# A minibinder for a Salinarimonas HTH cro/C1-type domain-containing protein

The target is an HTH cro/C1-type domain-containing protein from Salinarimonas.

Target sequence: MTLKELLGSNVRAARNARGWSQALLAEKAGMAVNSVGRMERGEMGLSFKRIDAVANALDVEPAALFAVEPPVTPTPEKARLLHRIQVLLHRMSEEELLRLMRVVKAVET

Starting minibinder: SFERFLRRFAPQYAGNPEFRRPFLVIIAIYRRYRAKGYSPEEALDKIFLDVAESRHEMGEEERRLVRIPLRIFRRAVLS

Predicted starting complex, target first:
Amino acid sequence: MTLKELLGSNVRAARNARGWSQALLAEKAGMAVNSVGRMERGEMGLSFKRIDAVANALDVEPAALFAVEPPVTPTPEKARLLHRIQVLLHRMSEEELLRLMRVVKAVET
Amino acid sequence: SFERFLRRFAPQYAGNPEFRRPFLVIIAIYRRYRAKGYSPEEALDKIFLDVAESRHEMGEEERRLVRIPLRIFRRAVLS
């Protein structure tokens, strides 16, 4: 996997996690939709300005877009659970997320 | 820390937040190449080639914001 392909894969994954279309990401990042598509397919050269714009739109650090992929994919069951949790988290208000954090912390003890 | 790193290796740029994000990206890429078995020098050479290959995607100021942290990082790693 090339560096450009890694970046594209991570951008697509982060966009999908938020439930956004490529067009919505492009709007938030101030980029053409075609440029987002090329970036996600690993067809765009590295532009730190564009990387920064996409990272800001996705609310992640730019360095996270170059994180090494996990060596093992989750089981299909775990993947489904993670997806469901992600969807629920995206629907929560900040207040609800704070309550969730308190519950999770209490269960950990 | 990034600030301690700049003070040691490039004090003229200490306190310049504009380099923090490009620098952290360069470190992440470096770690990827090192994990693939490249030596420190080979990993840095690969990064220089990646940036050079992308020069047409970047304006002059953007190239400066990438090139300076990359040069600083290379000096620190190979020193």

Every structure and binding outcome here was predicted by computer, and none was measured.

## Around target S47, F48 and E61

The first mutant carried M58->F, in a binder loop where methionine lay against target S47. Modelling gave impaired binding relative to the reference, the best design so far, which here was the starting binder. No reliable pose emerged, but a rigid ring may fit this spot less easily than a flexible chain.

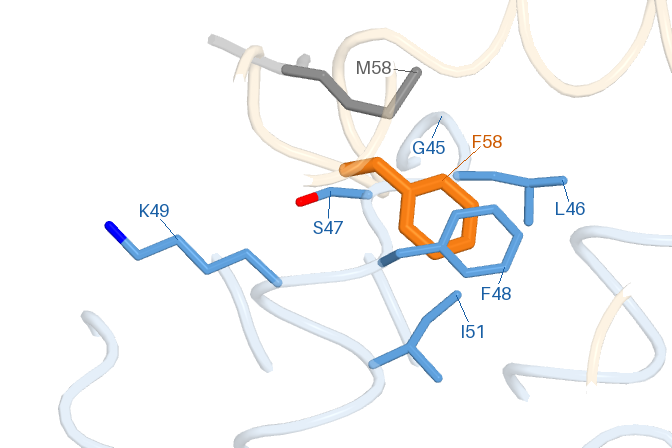
M58->F beside target S47, F48 and K49, with the old side chain gray, the new one orange and target residues blue. These views use one predicted model apiece and draw its polar contacts as dashes; the text counts only contacts that most of the models share.

Next came V25->A with D50->Y. In binder helix 2, V25 touched target F48, P62, A63 and F66, while D50 in helix 3 met target L3. Judged against the reference, the pair conferred diminished predicted binding. The placement was uncertain, and neither mutation could be singled out.

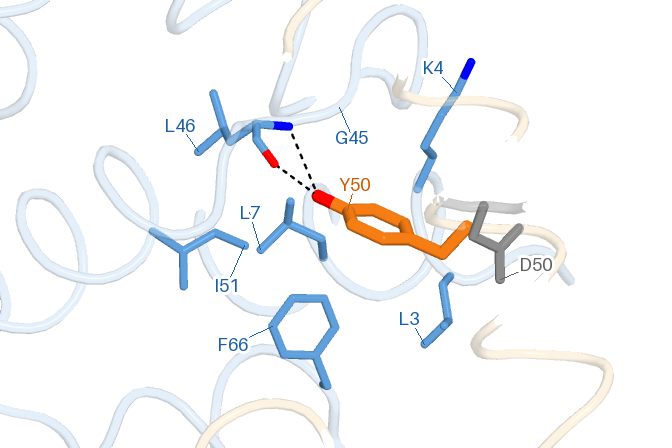
D50->Y near target L3, K4 and L46.

E53->W and V66->Y followed. Binder E53, in helix 3, had no steady partner, and V66, in helix 4, rested on target F48. Together they were predicted to weaken the interaction. Two added rings might have crowded the interface, though there was no dependable pose to check.

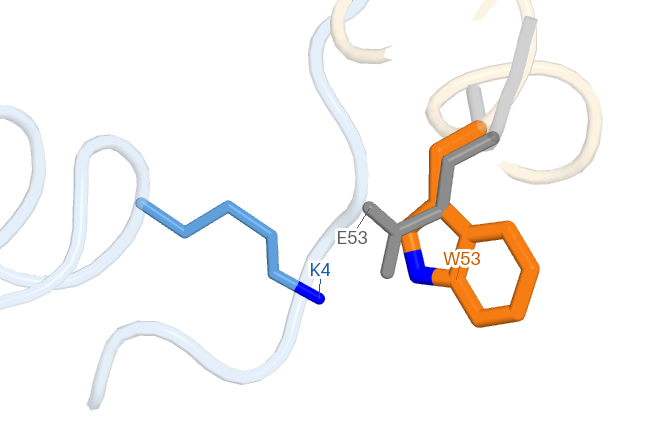
E53->W near target K4, overlaid on the reference pose.

R20->W replaced a helix 2 arginine that formed a salt bridge with target E61. The model returned impaired binding, without a settled pose. Tryptophan cannot pair charges with glutamate, which may explain the loss.

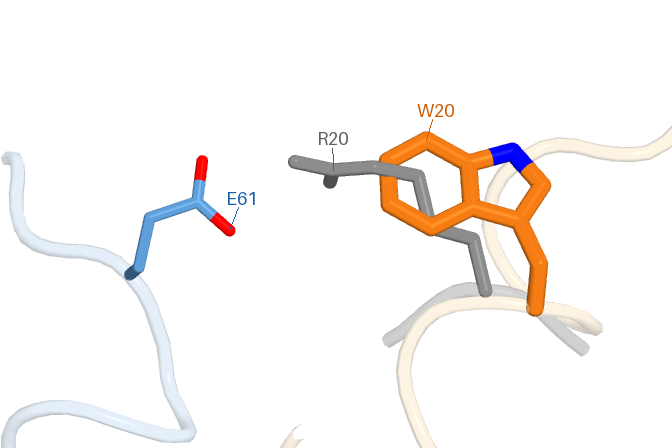
R20->W near target E61, overlaid on the reference pose.

## Binder position 22 and the surrounding helices

P22->W changed a helix 2 proline that sat against target F48. It conferred improved predicted binding and became the reference. W22 still touched F48, and its broad ring probably covered that aromatic side chain better. Binder E57 gained a salt bridge to target R38, while binder R20 and R21 lost their links to target E61 and N56, respectively.

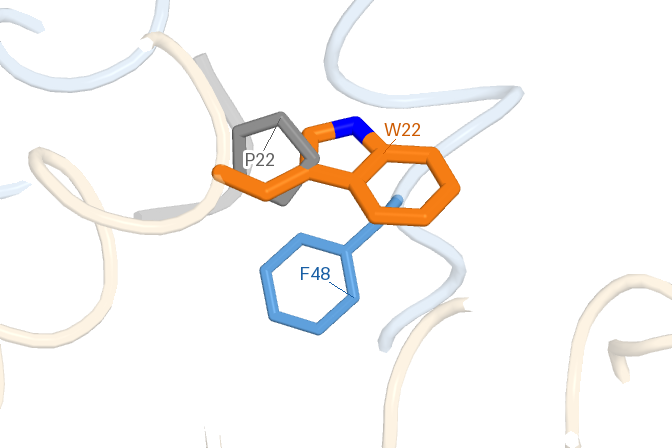
P22->W beside target F48, with the earlier binder overlaid on the new pose.

F9->A was paired with V66->L. Binder F9, in helix 1, made no lasting target contact, and V66 now only grazed target F48. The pair weakened the modelled interaction and left the pose unresolved. Removing F9 may have loosened the binder's own fold, or leucine may have fitted poorly.

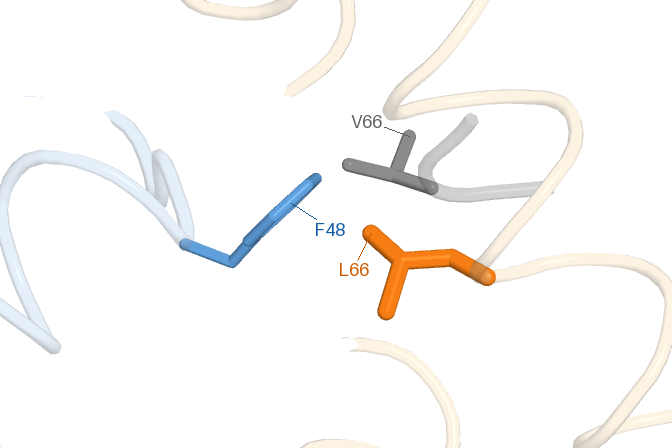
V66->L beside target F48.

Y30->M and A76->V altered binder helices 2 and 4, where neither original residue steadily touched the target. The prediction was severely impaired binding, with no trustworthy pose. Interface contacts did not explain this, though disturbed packing within the binder could.

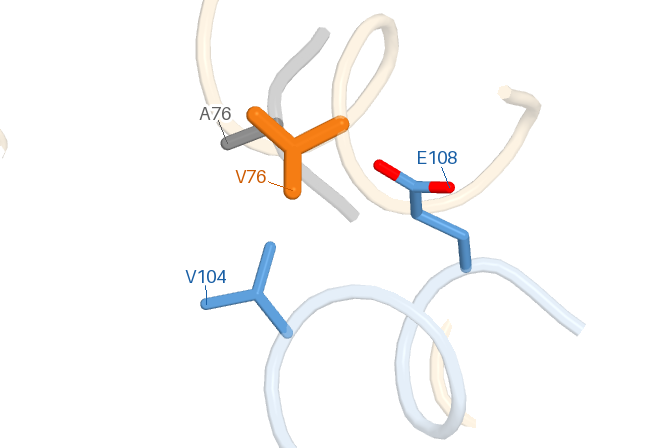
A76->V with target V104 and E108, overlaid on the reference pose.

## Helix 2 and the target's N-terminal patch

L24->K and R32->F both lay in binder helix 2. L24 brushed target A63, while R32 touched target L6 and hydrogen-bonded to the backbone of target M1. Against the reference, they conferred greatly improved predicted binding, and both were carried forward.

K24 formed a salt bridge with target E61, and F32 settled against target T2, L3, L6 and V68. That largely nonpolar patch plausibly suits a ring better than a charge. However, the pose also shifted, bringing binder A28 onto target F66 and drawing binder D50 off target L3, so the credit could not be divided.

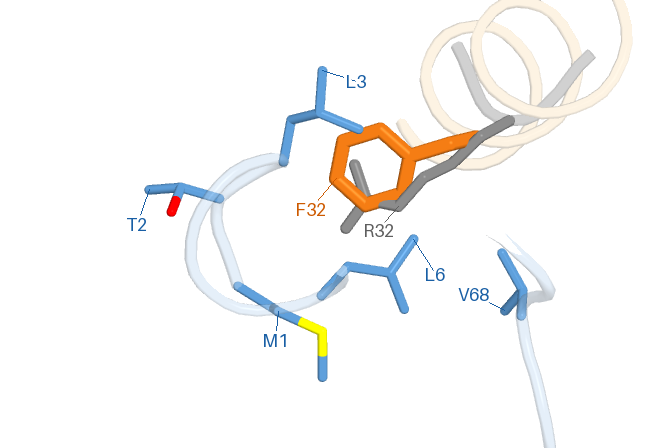
R32->F among target M1, T2, L3, L6 and V68.

The next mutant combined V25->S and E57->L. Binder V25 touched target P62, A63 and F66. E57, in helix 3, hydrogen-bonded to target S47 and formed a salt bridge with target R50. The combination strengthened the predicted interaction and became the reference.

S25 lay against target F48 and F66, and L57 against target G45. Binder E18 gained a salt bridge to target K49, though close to the like-charged target D52, and binder K24 lost its bridge to target E61. Closer packing may have outweighed the lost polar bonds. Small size at 25 was no guarantee, since the earlier alanine-containing mutant had fared worse.

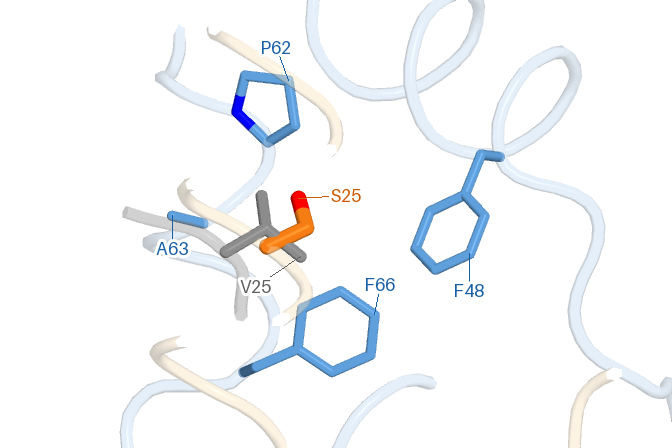
V25->S among target F48, P62, A63 and F66.

## The target's G45–K49 stretch

S54->G removed a helix 3 side chain that touched target G45 and L46, at a position that hydrogen-bonded to the L46 backbone. Modelled binding was greatly impaired. G54 scarcely reached L46, and the bond was gone. Serine probably anchored this target loop, and glycine may also have destabilized the binder's helix.

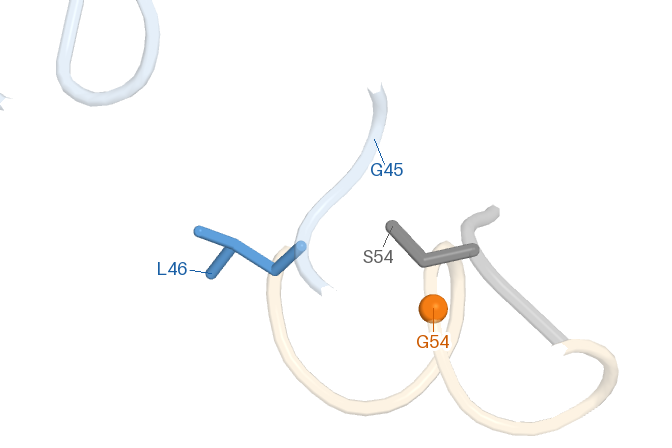
S54->G beside target G45 and L46.

E41->R came with E62->D. Binder E41, in helix 3, had no steady target contact. E62, in helix 4, hydrogen-bonded to target S47 and the backbone of target F48 and K49. Relative to the reference, predicted binding was much diminished. R41 found no partner, and D62 only grazed K49. Aspartate, one carbon shorter, probably could not reach the same groups, although R41 may have contributed.

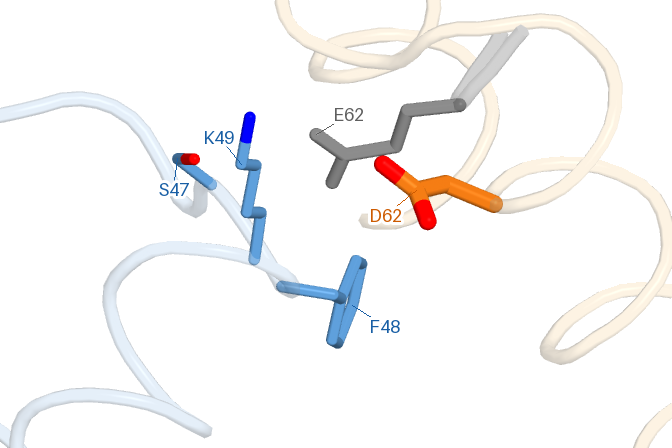
E62->D beside target S47, F48 and K49.

## Helix 2 across the hydrophobic face

K24->R and F32->M were tried together. Binder K24 by now only skimmed target A63, whereas F32 covered target T2, L3, L6 and V68. The pair greatly weakened the computed interaction. R24 stayed marginal, and M32 kept only L6 and V68. Poorer coverage of the patch was the likelier cause, though it was not isolated.

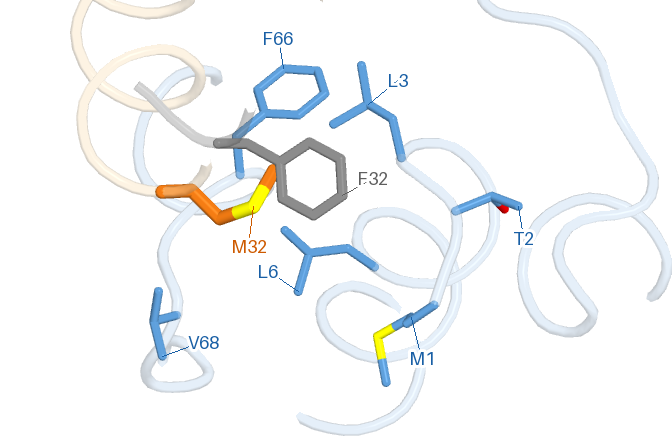
F32->M among target T2, L3, L6 and V68.

S25->E was combined with Y33->F. Binder S25 lay on target F48 and F66, and Y33 on target L3. The model gave impaired binding. F33 retained L3, while E25 touched target P62 and F66 and approached target D52. Repulsion from D52, and a charge on a nonpolar surface, could account for the result.

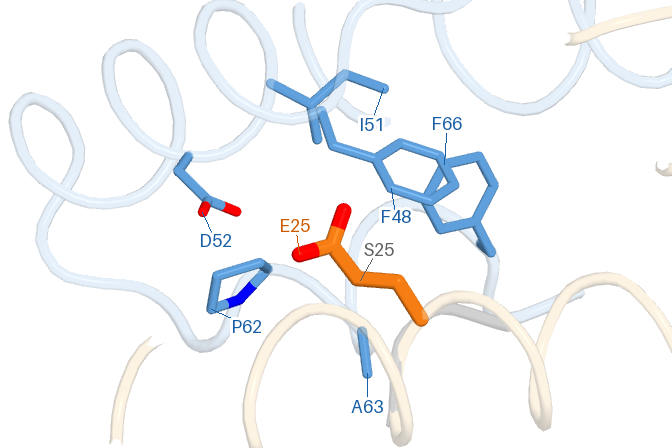
S25->E near target F48, D52, P62 and F66.

## Positions flanking target F48

L57->F accompanied E62->Q. Binder L57 touched target G45, and E62 held its hydrogen bonds along target S47, F48 and K49. Compared with the reference, they conferred much poorer predicted binding. The pose moved, and both new residues barely met target K49. As with aspartate, the hydrogen bonds vanished, suggesting that position 62 needs both glutamate's length and its charge, though the bulkier F57 could share the blame.

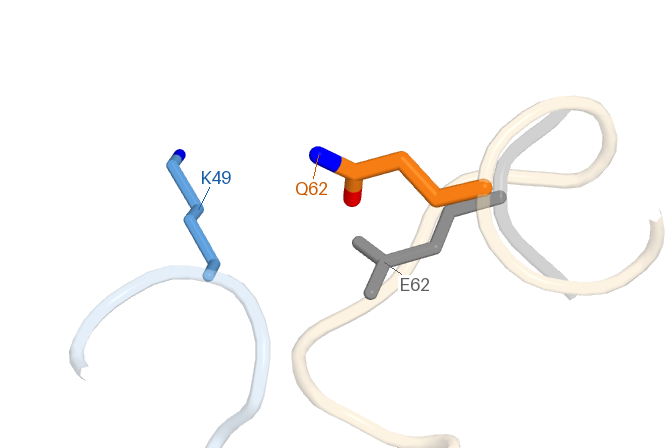
E62->Q near target K49, with the earlier binder overlaid on the new pose.

W22->P restored the starting proline, alongside I29->D. Binder W22 touched target F48 and K49 and hydrogen-bonded to target D52, while I29 met target L3, F48 and F66. The predicted interaction weakened sharply, and no convincing pose formed. Proline had already fared worse than tryptophan, and aspartate probably added the cost of burying a charge.

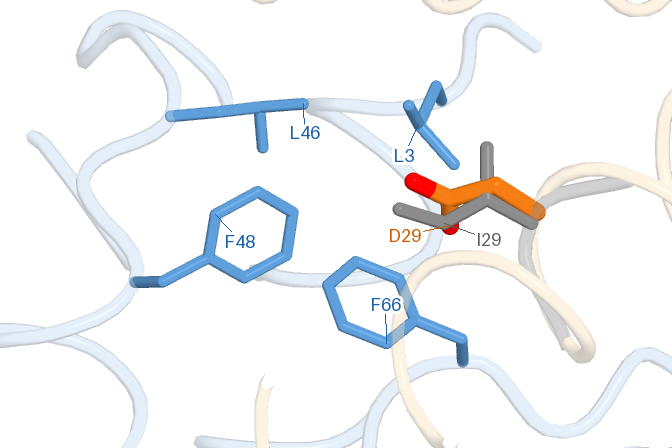
I29->D among target L3, L46, F48 and F66, overlaid on the reference pose.

I26->V shortened a helix 2 side chain that rested on target F48. Modelling showed greatly impaired binding. V26 made no steady target contact, suggesting that isoleucine's one extra carbon was needed to reach the ring. The salt bridge from binder E18 to target K49 also disappeared, as in several other mutants.

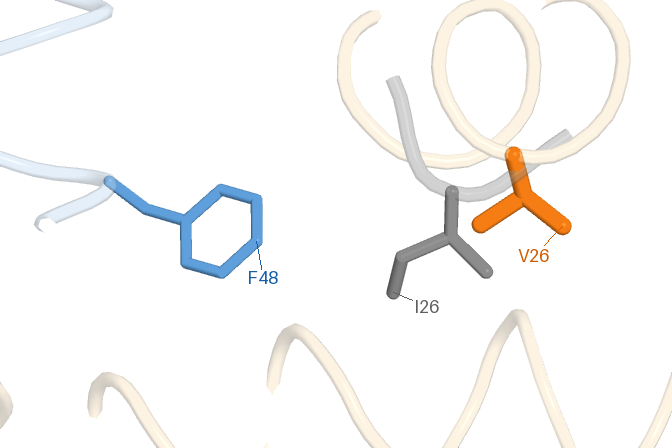
I26->V beside target F48.

## What the target asks of a binder

The best design carried P22->W, L24->K, V25->S, R32->F and E57->L. It had a confidently modelled interface and far better predicted binding than the start.

Final sequence: SFERFLRRFAPQYAGNPEFRRWFKSIIAIYRFYRAKGYSPEEALDKIFLDVAESRHLMGEEERRLVRIPLRIFRRAVLS

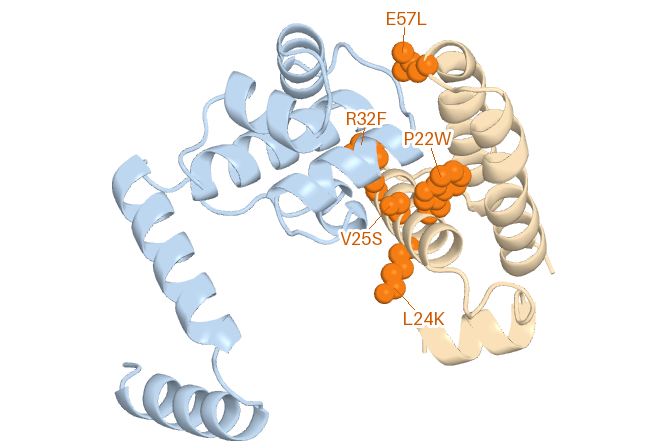
The final complex, with the target pale blue, the binder pale orange and side chains changed from the start as orange spheres.

The predictions favor a binder whose helix 2 covers target F48, F66 and L3 with hydrophobic side chains: tryptophan at 22 and isoleucine at 26 and 29, with a small, uncharged serine at 25. They also favor phenylalanine at 32 over the target's N-terminal patch. Along target G45 to K49, they favor serine at 54 and glutamate at 62 for hydrogen bonding, with leucine at 57 alongside. Binder R21 adds a salt bridge to target D52. Support is clearest at 22, 26 and 54, which were mutated alone.

The models argue against acids at binder 25 or 29, shorter side chains at 26, 54 or 62, and an aromatic ring at 58. Larger residues at 66 and mutations away from the interface also appeared only in poorer designs, although always alongside another change.